Changes to an antibody Fv against a GIY-YIG domain-containing protein

The target was a GIY-YIG domain-containing protein from a marine sediment metagenome, possibly a single domain of it: MREKTFKNSPKGRSELPSRAGEYILLGKFGNEVYKGRTDNFRRKIKEHHYDKSKIFSYIKIKYGKEYNNDN

The starting Fv, with its heavy chain (HC) and light chain (LC) each numbered sequentially, was: VH: QVQLVQSGAEVKKPGASVKVSCKASGYTITRFLIHWVRQAPGQRLEWMGWIDGNSGDTKYSQKFQGRVTITRDTSASTAYMELSSLRSEDTAVYYCAGFVYDRETDDENLYWGQGTLVTVSS VL: DIQMTQSPSTLSASVGDRVTITCRASQSVRSFLAWYQQKPGKAPKLLIYDASSLYSGVPSRFSGSGSGTEFTLTISSLQPDDFATYYCQQAYRLPWTFGQGTKVEIK

Backbone model:
């Protein structure tokens, strides 16, 4: 299992892998705002960004072969 | 003015429970992500858990799992932390700390309650 | 849990001194490191978040640096209001963990 953290910026969002796994949306202090699971990080985080229901500064992802939905 | 105000000091015997309140004003509790931390005399801060004021979802420190319950009452704009089976080592100041996003300033802010001393003595 | 260790535990200093406090994490916390100031009987005050970002209303004499496992809080010219206890805190993983504190005392 791998874990990476990305900024919620156009560049950071574009660097997200199109892979399956768990993610945590974080506020500017590193505080958890929302937690979810997806088959595609890049698509899901873009959806959250434009939804405006949660405001976040960072995305922490957990992924690897145990999540096995690589689209 | 945004504020978190906690309930007053408590003296408890071992084996009892305590419930500390944290009332939000300026923004209602549903706008906050509320964390609970404690600090024993002369010791470092210790994280206990958090609640999403809107959804009521919680997460607890494994150390306190089974003894701590965090809740909120949206109509009273108040979060609560209840700690059961108290021991002398639970003597501490208990704080609520709330994260809230202010859409007018486009910024996230952090507010602390004033603290609640809980003394556990036989 | 990620262990946080501060040094020194106590520091004696005079007004105007440059003060440096160090915080070490037992594993990488990347930049998710905060510094707090606390005075007796009061809630902690956030000074620095994200390792080096100054919280709103905090004087610019406070600065933070570091990443990964080693972090520093610096007070460039100590003022009377700065005699307090300082804590580092990692926000990378739950449970949040805090350093043991550094008490800055008047010399």
């Amino acid at each position: 299992m791998r874990e990476k953290t990305f900024k919620n910026s156009p560049k950071g969002r574009s660097e997200l892998p199109s892979r399956a796994g768990e993610y945590i949306l974080l506020g500017k202090f590193g505080n958890e705002v929302y937690k979810g699971r997806t088959d595609n990080f890049r698509r899901k985080i873009k959806e959250h960004h434009y939804d405006k229901s949660k405001i976040f500064s960072y995305i922490k992802i957990k992924y690897g072969k145990e999540y096995n939905n690589d689209n | 003015q945004v504020q978190l105000v906690q309930s007053g000091a408590e003296v408890k015997k071992p084996g009892a429970s305590v419930k500390v309140s944290c009332k939000a004003s300026g923004y209602t509790i549903t706008r906050f992500l509320i964390h609970w931390v404690r600090q024993a005399p002369g010791q470092r801060l210790e994280w206990m858990g958090w609640i999403d004021g809107n959804s009521g979802d919680t997460k607890y420190s494994q150390k306190f799992q089974g003894r701590v319950t965090i809740t909120r009452d949206t109509s009273a704009s108040t979060a609560y932390m209840e700690l059961s089976s108290l021991r002398s080592e639970d003597t501490a100041v208990y704080y609520c700390a709330g994260f809230v996003y202010d859409r007018e300033t486009d910024d996230e802010n952090l507010y602390w309650g004033q603290g609640t001393l809980v003394t556990v003595s036989s | 849990d990620i262990q946080m260790t501060q040094s020194p535990s106590t520091l004696s200093a005079s007004v105007g001194d440059r003060v440096t406090i160090t915080c070490r994490a037992s594993q990488s916390v990347r930049s998710f490191l905060a510094w707090y100031q606390q005075k007796p009987g009061k809630a902690p005050k956030l000074l620095i978040y994200d390792a080096s970002s100054l919280y709103s209303g905090v004087p610019s004499r406070f600065s933070g640096s570091g990443s990964g496992t080693e972090f520093t809080l610096t007070i460039s010219s100590l003022q009377p209001d700065d005699f307090a206890t300082y804590y580092c805190q990692q926000a990378y993983r739950l449970p949040w963990t805090f350093g043991q504190g550094t008490k800055v005392e008047i010399k």

All structures and effects described here are computed predictions, and none has been checked by experiment.

The first mutant carried tyrosine in place of LC Arg30, and the predicted effect was strongly negative. The arginine, in CDR-L1, had only grazed target Lys4 and Thr5, yet without it the Fv could no longer be placed on the target with confidence. Such slight contacts did not explain so large a loss.

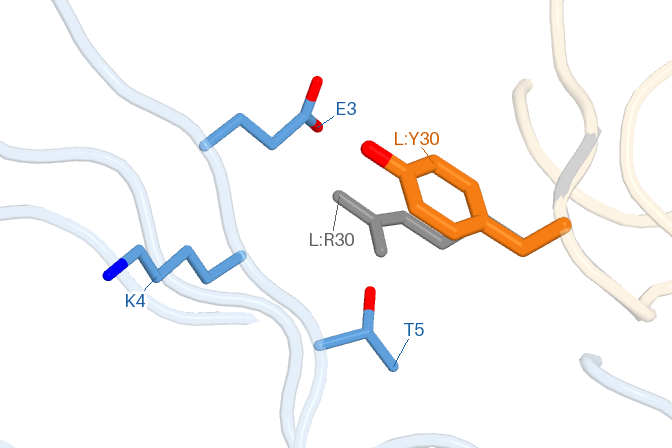
Tyrosine in place of LC Arg30, overlaid on the parent pose near target Glu3, Lys4 and Thr5, with the old side chain gray, the new one orange and target residues blue. Dashes in these pictures mark polar contacts in a single prediction; the description keeps to bonds found in a majority of the models.

Aspartate in place of LC Tyr92, in CDR-L3, also had a strongly negative predicted effect. The tyrosine had rested against target Lys60 and shared a backbone hydrogen bond with it. A carboxylate beside a lysine looked chemically reasonable, but this mutant gave no reliable pose in which to see whether they paired. The starting sequence remained the parent.

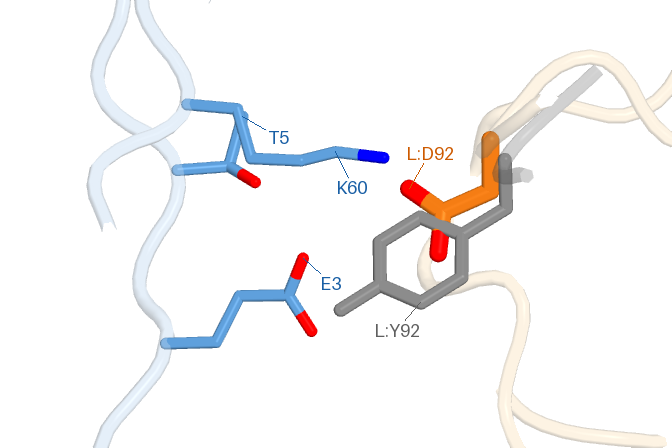
Aspartate in place of LC Tyr92, overlaid on the parent pose with target Glu3, Thr5 and Lys60.

With leucine in place of LC Tyr49 and asparagine in place of LC Asp50, the prediction was negative. Tyr49, a framework residue, had lain against Lys28 and Phe29 in a target loop, while Asp50 in CDR-L2 had hydrogen-bonded to target Tyr58. Leucine offered less flat surface and asparagine no charge, but the pose was uncertain and neither change could be singled out.

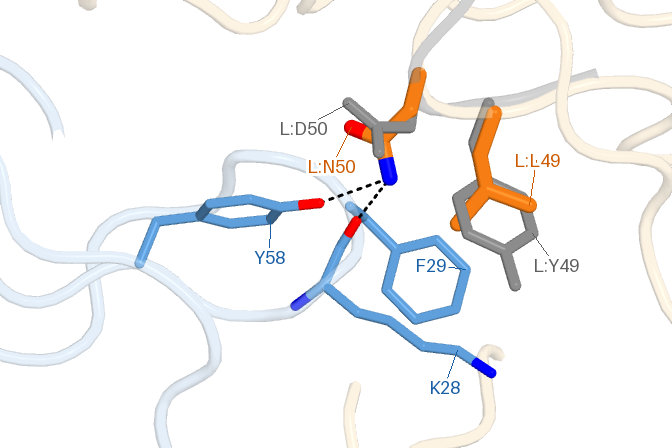
Leucine in place of LC Tyr49 and asparagine in place of LC Asp50, with target Lys28, Phe29 and Tyr58.

Phenylalanine in place of LC Tyr55 came out strongly negative in the prediction. This CDR-L2 tyrosine had packed against target Phe29, and the change removed only its hydroxyl. No hydrogen bond to the target had involved that group, so the contacts left unexplained why the complex lost its well-defined arrangement.

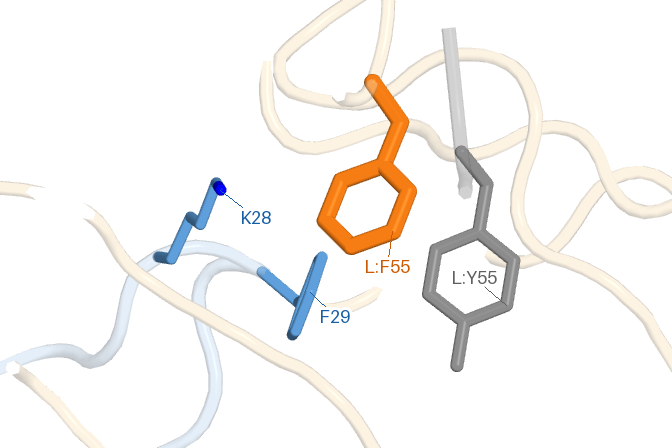
Phenylalanine in place of LC Tyr55, with target Lys28 and Phe29.

The next mutant combined serine in place of HC Asp52 with leucine in place of LC Tyr49, valine in place of LC Asp50 and threonine in place of LC Tyr92. The predicted effect was strongly negative. Asp52, in CDR-H2, had merely brushed target Lys54, but the LC changes removed the rings lying against target Phe29 and Lys60, along with the hydrogen-bond partner of target Tyr58. These losses may have added up, though no dependable pose emerged to show it.

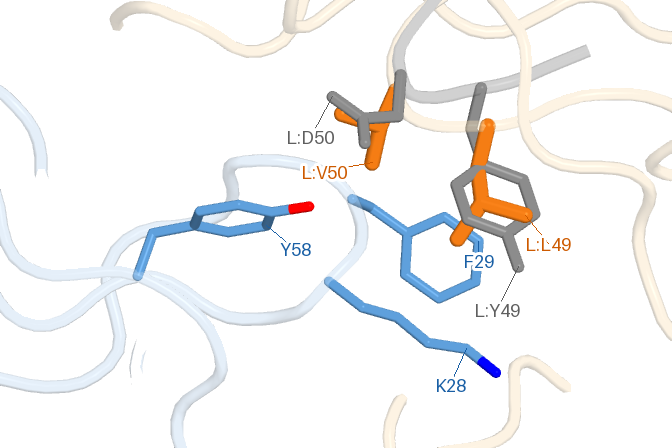
Leucine in place of LC Tyr49 and valine in place of LC Asp50, with target Lys28, Phe29 and Tyr58.

In CDR-H3, alanine in place of HC Phe99, histidine in place of HC Tyr101, lysine in place of HC Arg103 and glutamine in place of HC Glu108 together had a negative predicted effect. Phe99 had covered target Phe29 and Asn31, Tyr101 had leaned on target Ile55, and Arg103 had scarcely reached target Lys52. Glu108 had lain along target Lys28 and Phe29, hydrogen-bonding to Lys28 and Asn31. Stripping the Phe99 ring was a plausible cost, but the placement was again uncertain, and the parent sequence stayed as it was.

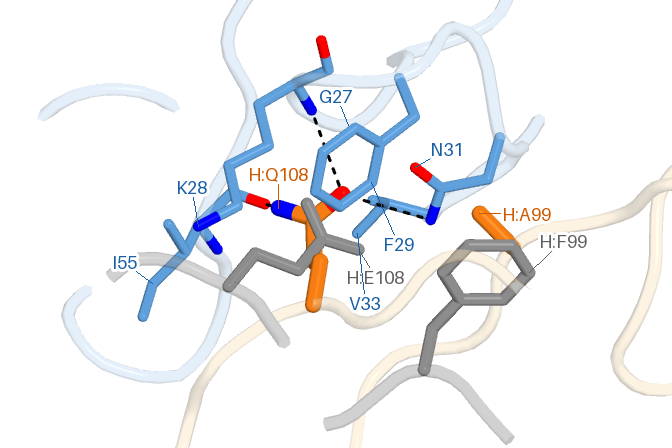
Glutamine in place of HC Glu108 and alanine in place of HC Phe99, with target Gly27, Lys28, Phe29, Asn31, Val33 and Ile55.

Another mutant had phenylalanine in place of HC Tyr101, tyrosine in place of LC Arg30, leucine in place of LC Phe32 and aspartate in place of LC Tyr92. Here the predicted effect was positive, and it became the parent sequence. Phe101 kept the contact with target Ile55, and Tyr30 settled against target Lys4 and Thr5. Leu32 retained target Tyr58 but gave up the ring's contacts with target Thr5, Leu26 and Gly30. Asp92 kept the backbone hydrogen bond to target Lys60, added a salt bridge to it and hydrogen-bonded to Thr5. Elsewhere, LC Asp50 gained a salt bridge to target Lys7, while HC Leu33 and LC Trp96 lost their packing on target Val33 and Asn31, respectively.

Tyr30 and Asp92 had each been strongly unfavorable alone, so their value depended on context. Perhaps the smaller Leu32 left them room around target Thr5, although no mutant isolated that idea.

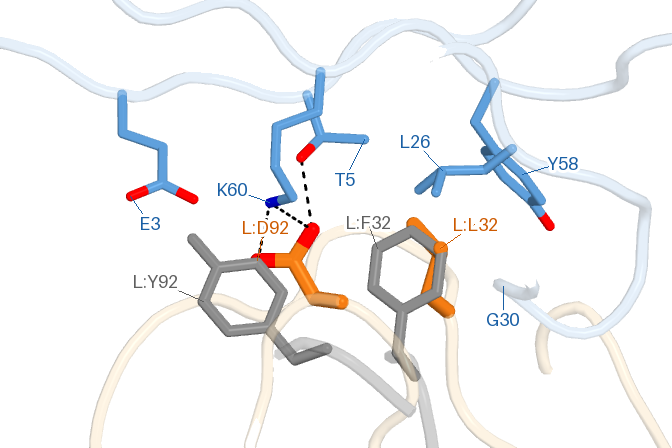
Leucine in place of LC Phe32 and aspartate in place of LC Tyr92, with target Glu3, Thr5, Leu26, Gly30, Tyr58 and Lys60.

On this parent, arginine in place of HC Leu33, isoleucine in place of LC Ser31, phenylalanine in place of LC Leu32 and histidine in place of LC Asp92 gave a negative prediction. Arg33, in CDR-H1, formed a salt bridge with target Glu32 and a hydrogen bond to its backbone, Ile31 packed against target Tyr58, and Phe32 recovered its former contacts. His92, however, kept only the backbone hydrogen bond to target Lys60, and LC Asp50 parted from target Lys7. The new contacts seemed not to compensate for the polar ones lost.

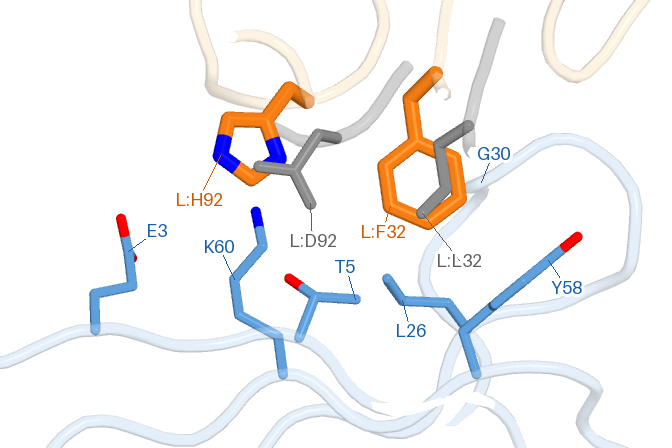
Phenylalanine in place of LC Leu32 and histidine in place of LC Asp92, with target Glu3, Thr5, Leu26, Gly30, Tyr58 and Lys60.

Serine in place of HC Asp106, with phenylalanine in place of LC Leu32, isoleucine in place of LC Asp50 and alanine in place of LC Asp92, was likewise negative in its predicted effect. Ser106 gave up a marginal contact with target Ile55. Phe32 again spread over its wider patch, and Ile50 traded polar bonds for packing against target Phe29 and Tyr58. Ala92 could neither pair with the charge of target Lys60 nor hydrogen-bond to target Thr5, and LC Tyr30 came away from Thr5 too. Both this mutant and the preceding one restored Phe32 while removing Asp92, so either could have been responsible.

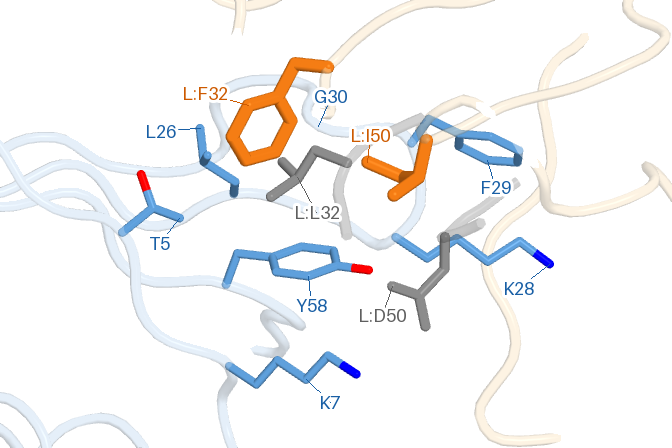
Phenylalanine in place of LC Leu32 and isoleucine in place of LC Asp50, with target Thr5, Lys7, Leu26, Lys28, Phe29, Gly30 and Tyr58.

Methionine in place of HC Leu110, glycine in place of both LC Leu32 and LC Asp50, and lysine in place of LC Trp96 produced a strongly negative predicted effect. Met110 packed against target Phe29 as the leucine had. The glycines, however, withdrew much of the support around target Tyr58, Lys96 lost the tryptophan's light contact with target Phe29, Gly30 and Asn31, and LC Asp92 let go of target Thr5. New contacts from LC Ser31 to target Tyr58 and LC Arg93 to target Glu3 apparently could not offset this hollowing of the LC surface.

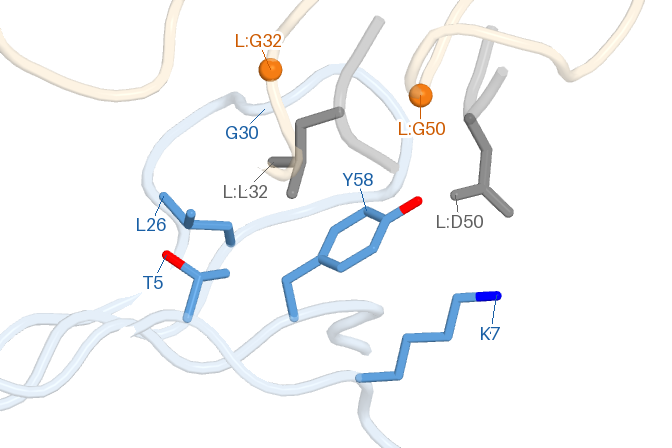
Glycine in place of LC Leu32 and LC Asp50, with target Thr5, Lys7, Leu26, Gly30 and Tyr58.

For glutamate in place of LC Leu32 with arginine in place of LC Asp92, the predicted effect was strongly negative. No trustworthy pose was found. Judging from the parent, glutamate put a charge where leucine had met the ring of target Tyr58, and arginine set a positive group opposite target Lys60, where there had been a salt bridge. Either could have been disruptive.

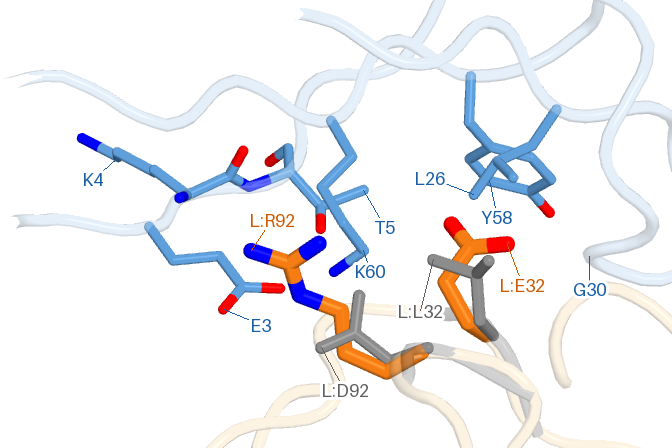
Glutamate in place of LC Leu32 and arginine in place of LC Asp92, overlaid on the parent pose with target Glu3, Lys4, Thr5, Leu26, Gly30, Tyr58 and Lys60.

Glutamine in place of HC Leu33 had a positive predicted effect and was carried into the parent sequence. The leucine had only skimmed target Asn31 and Glu32, whereas the glutamine hydrogen-bonded to Asn31 and to the backbone of Glu32. LC Trp96 also regained its packing against target Asn31. An amide, able both to donate and to accept hydrogen bonds, probably suited this polar stretch better than a hydrocarbon did.

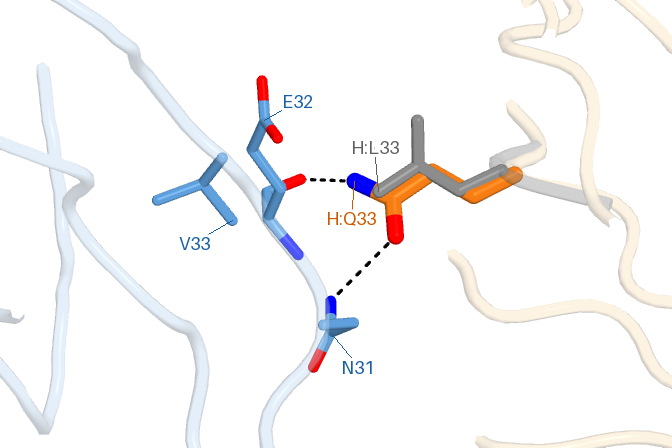
Glutamine in place of HC Leu33, with target Asn31, Glu32 and Val33.

Tyrosine in place of HC Phe99 and tryptophan in place of LC Arg93 were together about neutral in the prediction, and were not kept. Tyr99 covered target Phe29 and Asn31 just as phenylalanine had, its hydroxyl finding no partner on the target. Trp93 lay against target Glu3, where the arginine had held no steady contact in this parent, and LC Trp96 picked up target Gly30. The extra packing brought no evident benefit.

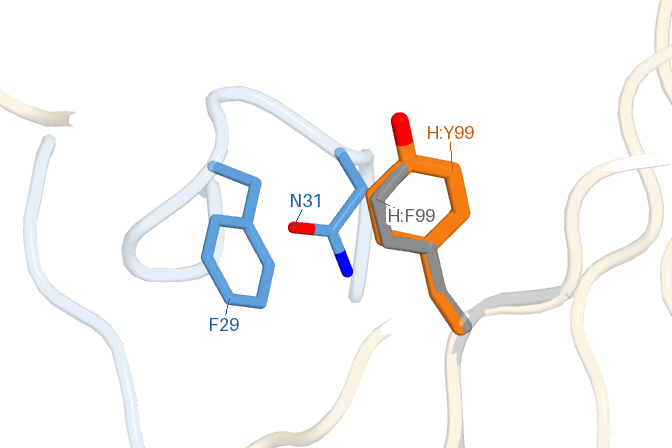
Tyrosine in place of HC Phe99, with target Phe29 and Asn31.

Taken alone, isoleucine in place of LC Ser31 left the prediction essentially unchanged, so the parent was retained. The serine had been at the fringe of target Lys7 and Tyr58. Isoleucine packed against Tyr58, but LC Asp50 lost its salt bridge to Lys7, and the two effects may have cancelled.

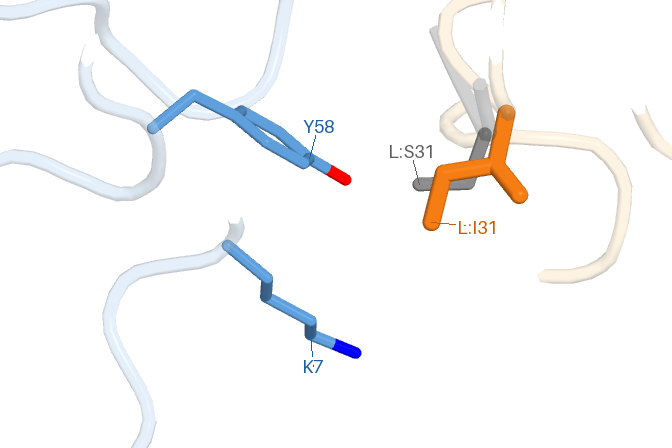
Isoleucine in place of LC Ser31, with target Lys7 and Tyr58.

Lysine in place of HC Asn109 was paired with tyrosine in place of LC Ser31. The predicted effect was positive, and both entered the parent sequence. Lys109, like the asparagine, made only glancing contact with target Phe29, while Tyr31 packed against target Tyr58. LC Tyr49 gained a hydrogen bond to target Lys28, although HC Glu108 lost its bond to target Asn31 and LC Asp50 its salt bridge to target Lys7. A ring may have fitted against Tyr58 better than isoleucine did, but an indirect contribution from Lys109 could not be excluded.

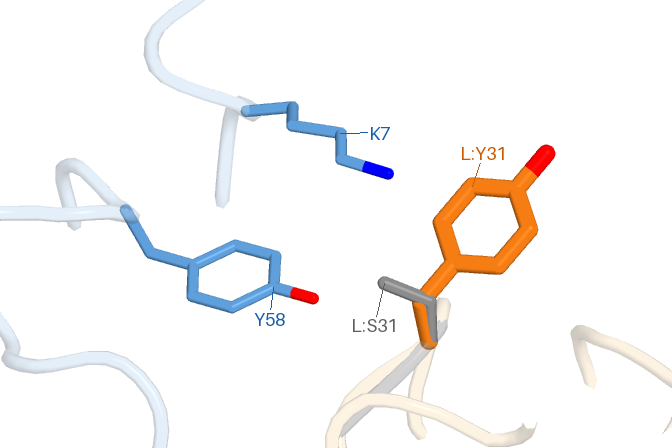
Tyrosine in place of LC Ser31, with target Lys7 and Tyr58.

Glycine in place of LC Asp50 had a roughly neutral predicted effect and was not adopted. The aspartate had packed against target Tyr58 and hydrogen-bonded to it. Glycine hardly reached target Lys28 or Tyr58, and LC Tyr31 lost its packing as well. The contacts did not explain this tolerance, but it cautioned against blaming position 50 for the earlier losses.

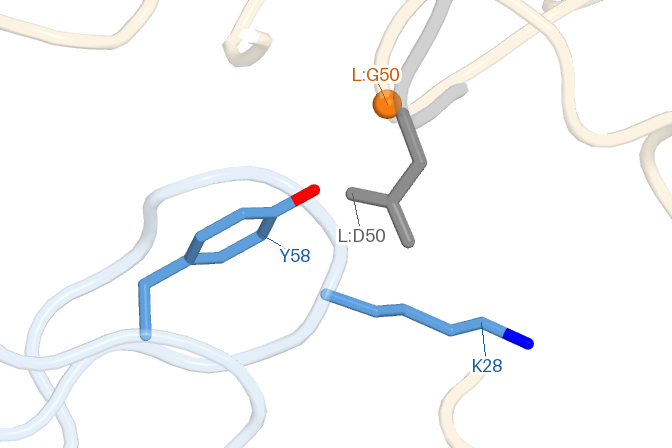
Glycine in place of LC Asp50, with target Lys28 and Tyr58.

The best design overall therefore carried HC Gln33, Phe101 and Lys109 with LC Tyr30, Tyr31, Leu32 and Asp92. It was predicted to be far better than the start, with a confidently modelled interface in which LC Tyr30 lay along target Thr5, Phe6, Lys7 and Tyr58 and hydrogen-bonded to the Lys7 backbone.

Its sequence was: VH: QVQLVQSGAEVKKPGASVKVSCKASGYTITRFQIHWVRQAPGQRLEWMGWIDGNSGDTKYSQKFQGRVTITRDTSASTAYMELSSLRSEDTAVYYCAGFVFDRETDDEKLYWGQGTLVTVSS VL: DIQMTQSPSTLSASVGDRVTITCRASQSVYYLLAWYQQKPGKAPKLLIYDASSLYSGVPSRFSGSGSGTEFTLTISSLQPDDFATYYCQQADRLPWTFGQGTKVEIK

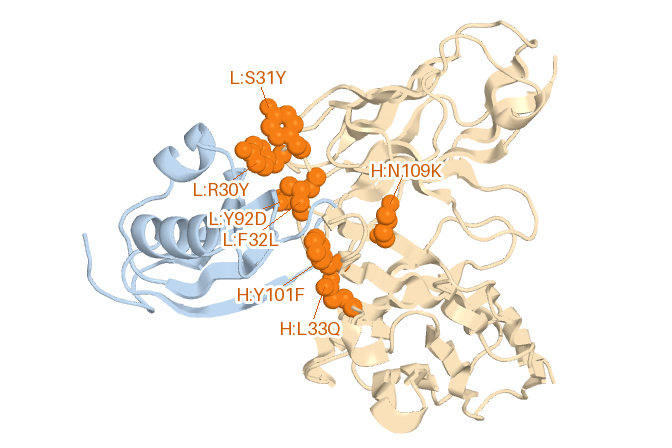
The whole final complex, with the target pale blue, the binder pale orange and side chains that differ from the start as orange spheres.

The predictions favored a binder that enclosed target Phe29 with aromatic and aliphatic side chains, here HC Phe99 and Leu110 and LC Leu46, Tyr49 and Tyr55, and met target Tyr58 with tyrosines at LC 30 and 31 and leucine at LC 32. Around these patches, the favored designs matched charges: LC Asp92 with target Lys60, HC Asp107 with target Lys28, and HC Lys59 with target Glu32. They also held HC Glu108 along the target loop at Lys28, an amide at HC 33 for target Asn31, and a ring at HC 101 against target Ile55.

The predictions disfavored removing the hydroxyl of LC Tyr55, and combinations that shrank the rings around target Phe29, put glycine or a charge at LC 32, or replaced Asp92 once it was established. LC 50 appeared more forgiving, at least in the best design. LC Tyr30 and Asp92 were favored only as a set with LC Leu32 and HC Phe101, and neither was favored when introduced alone.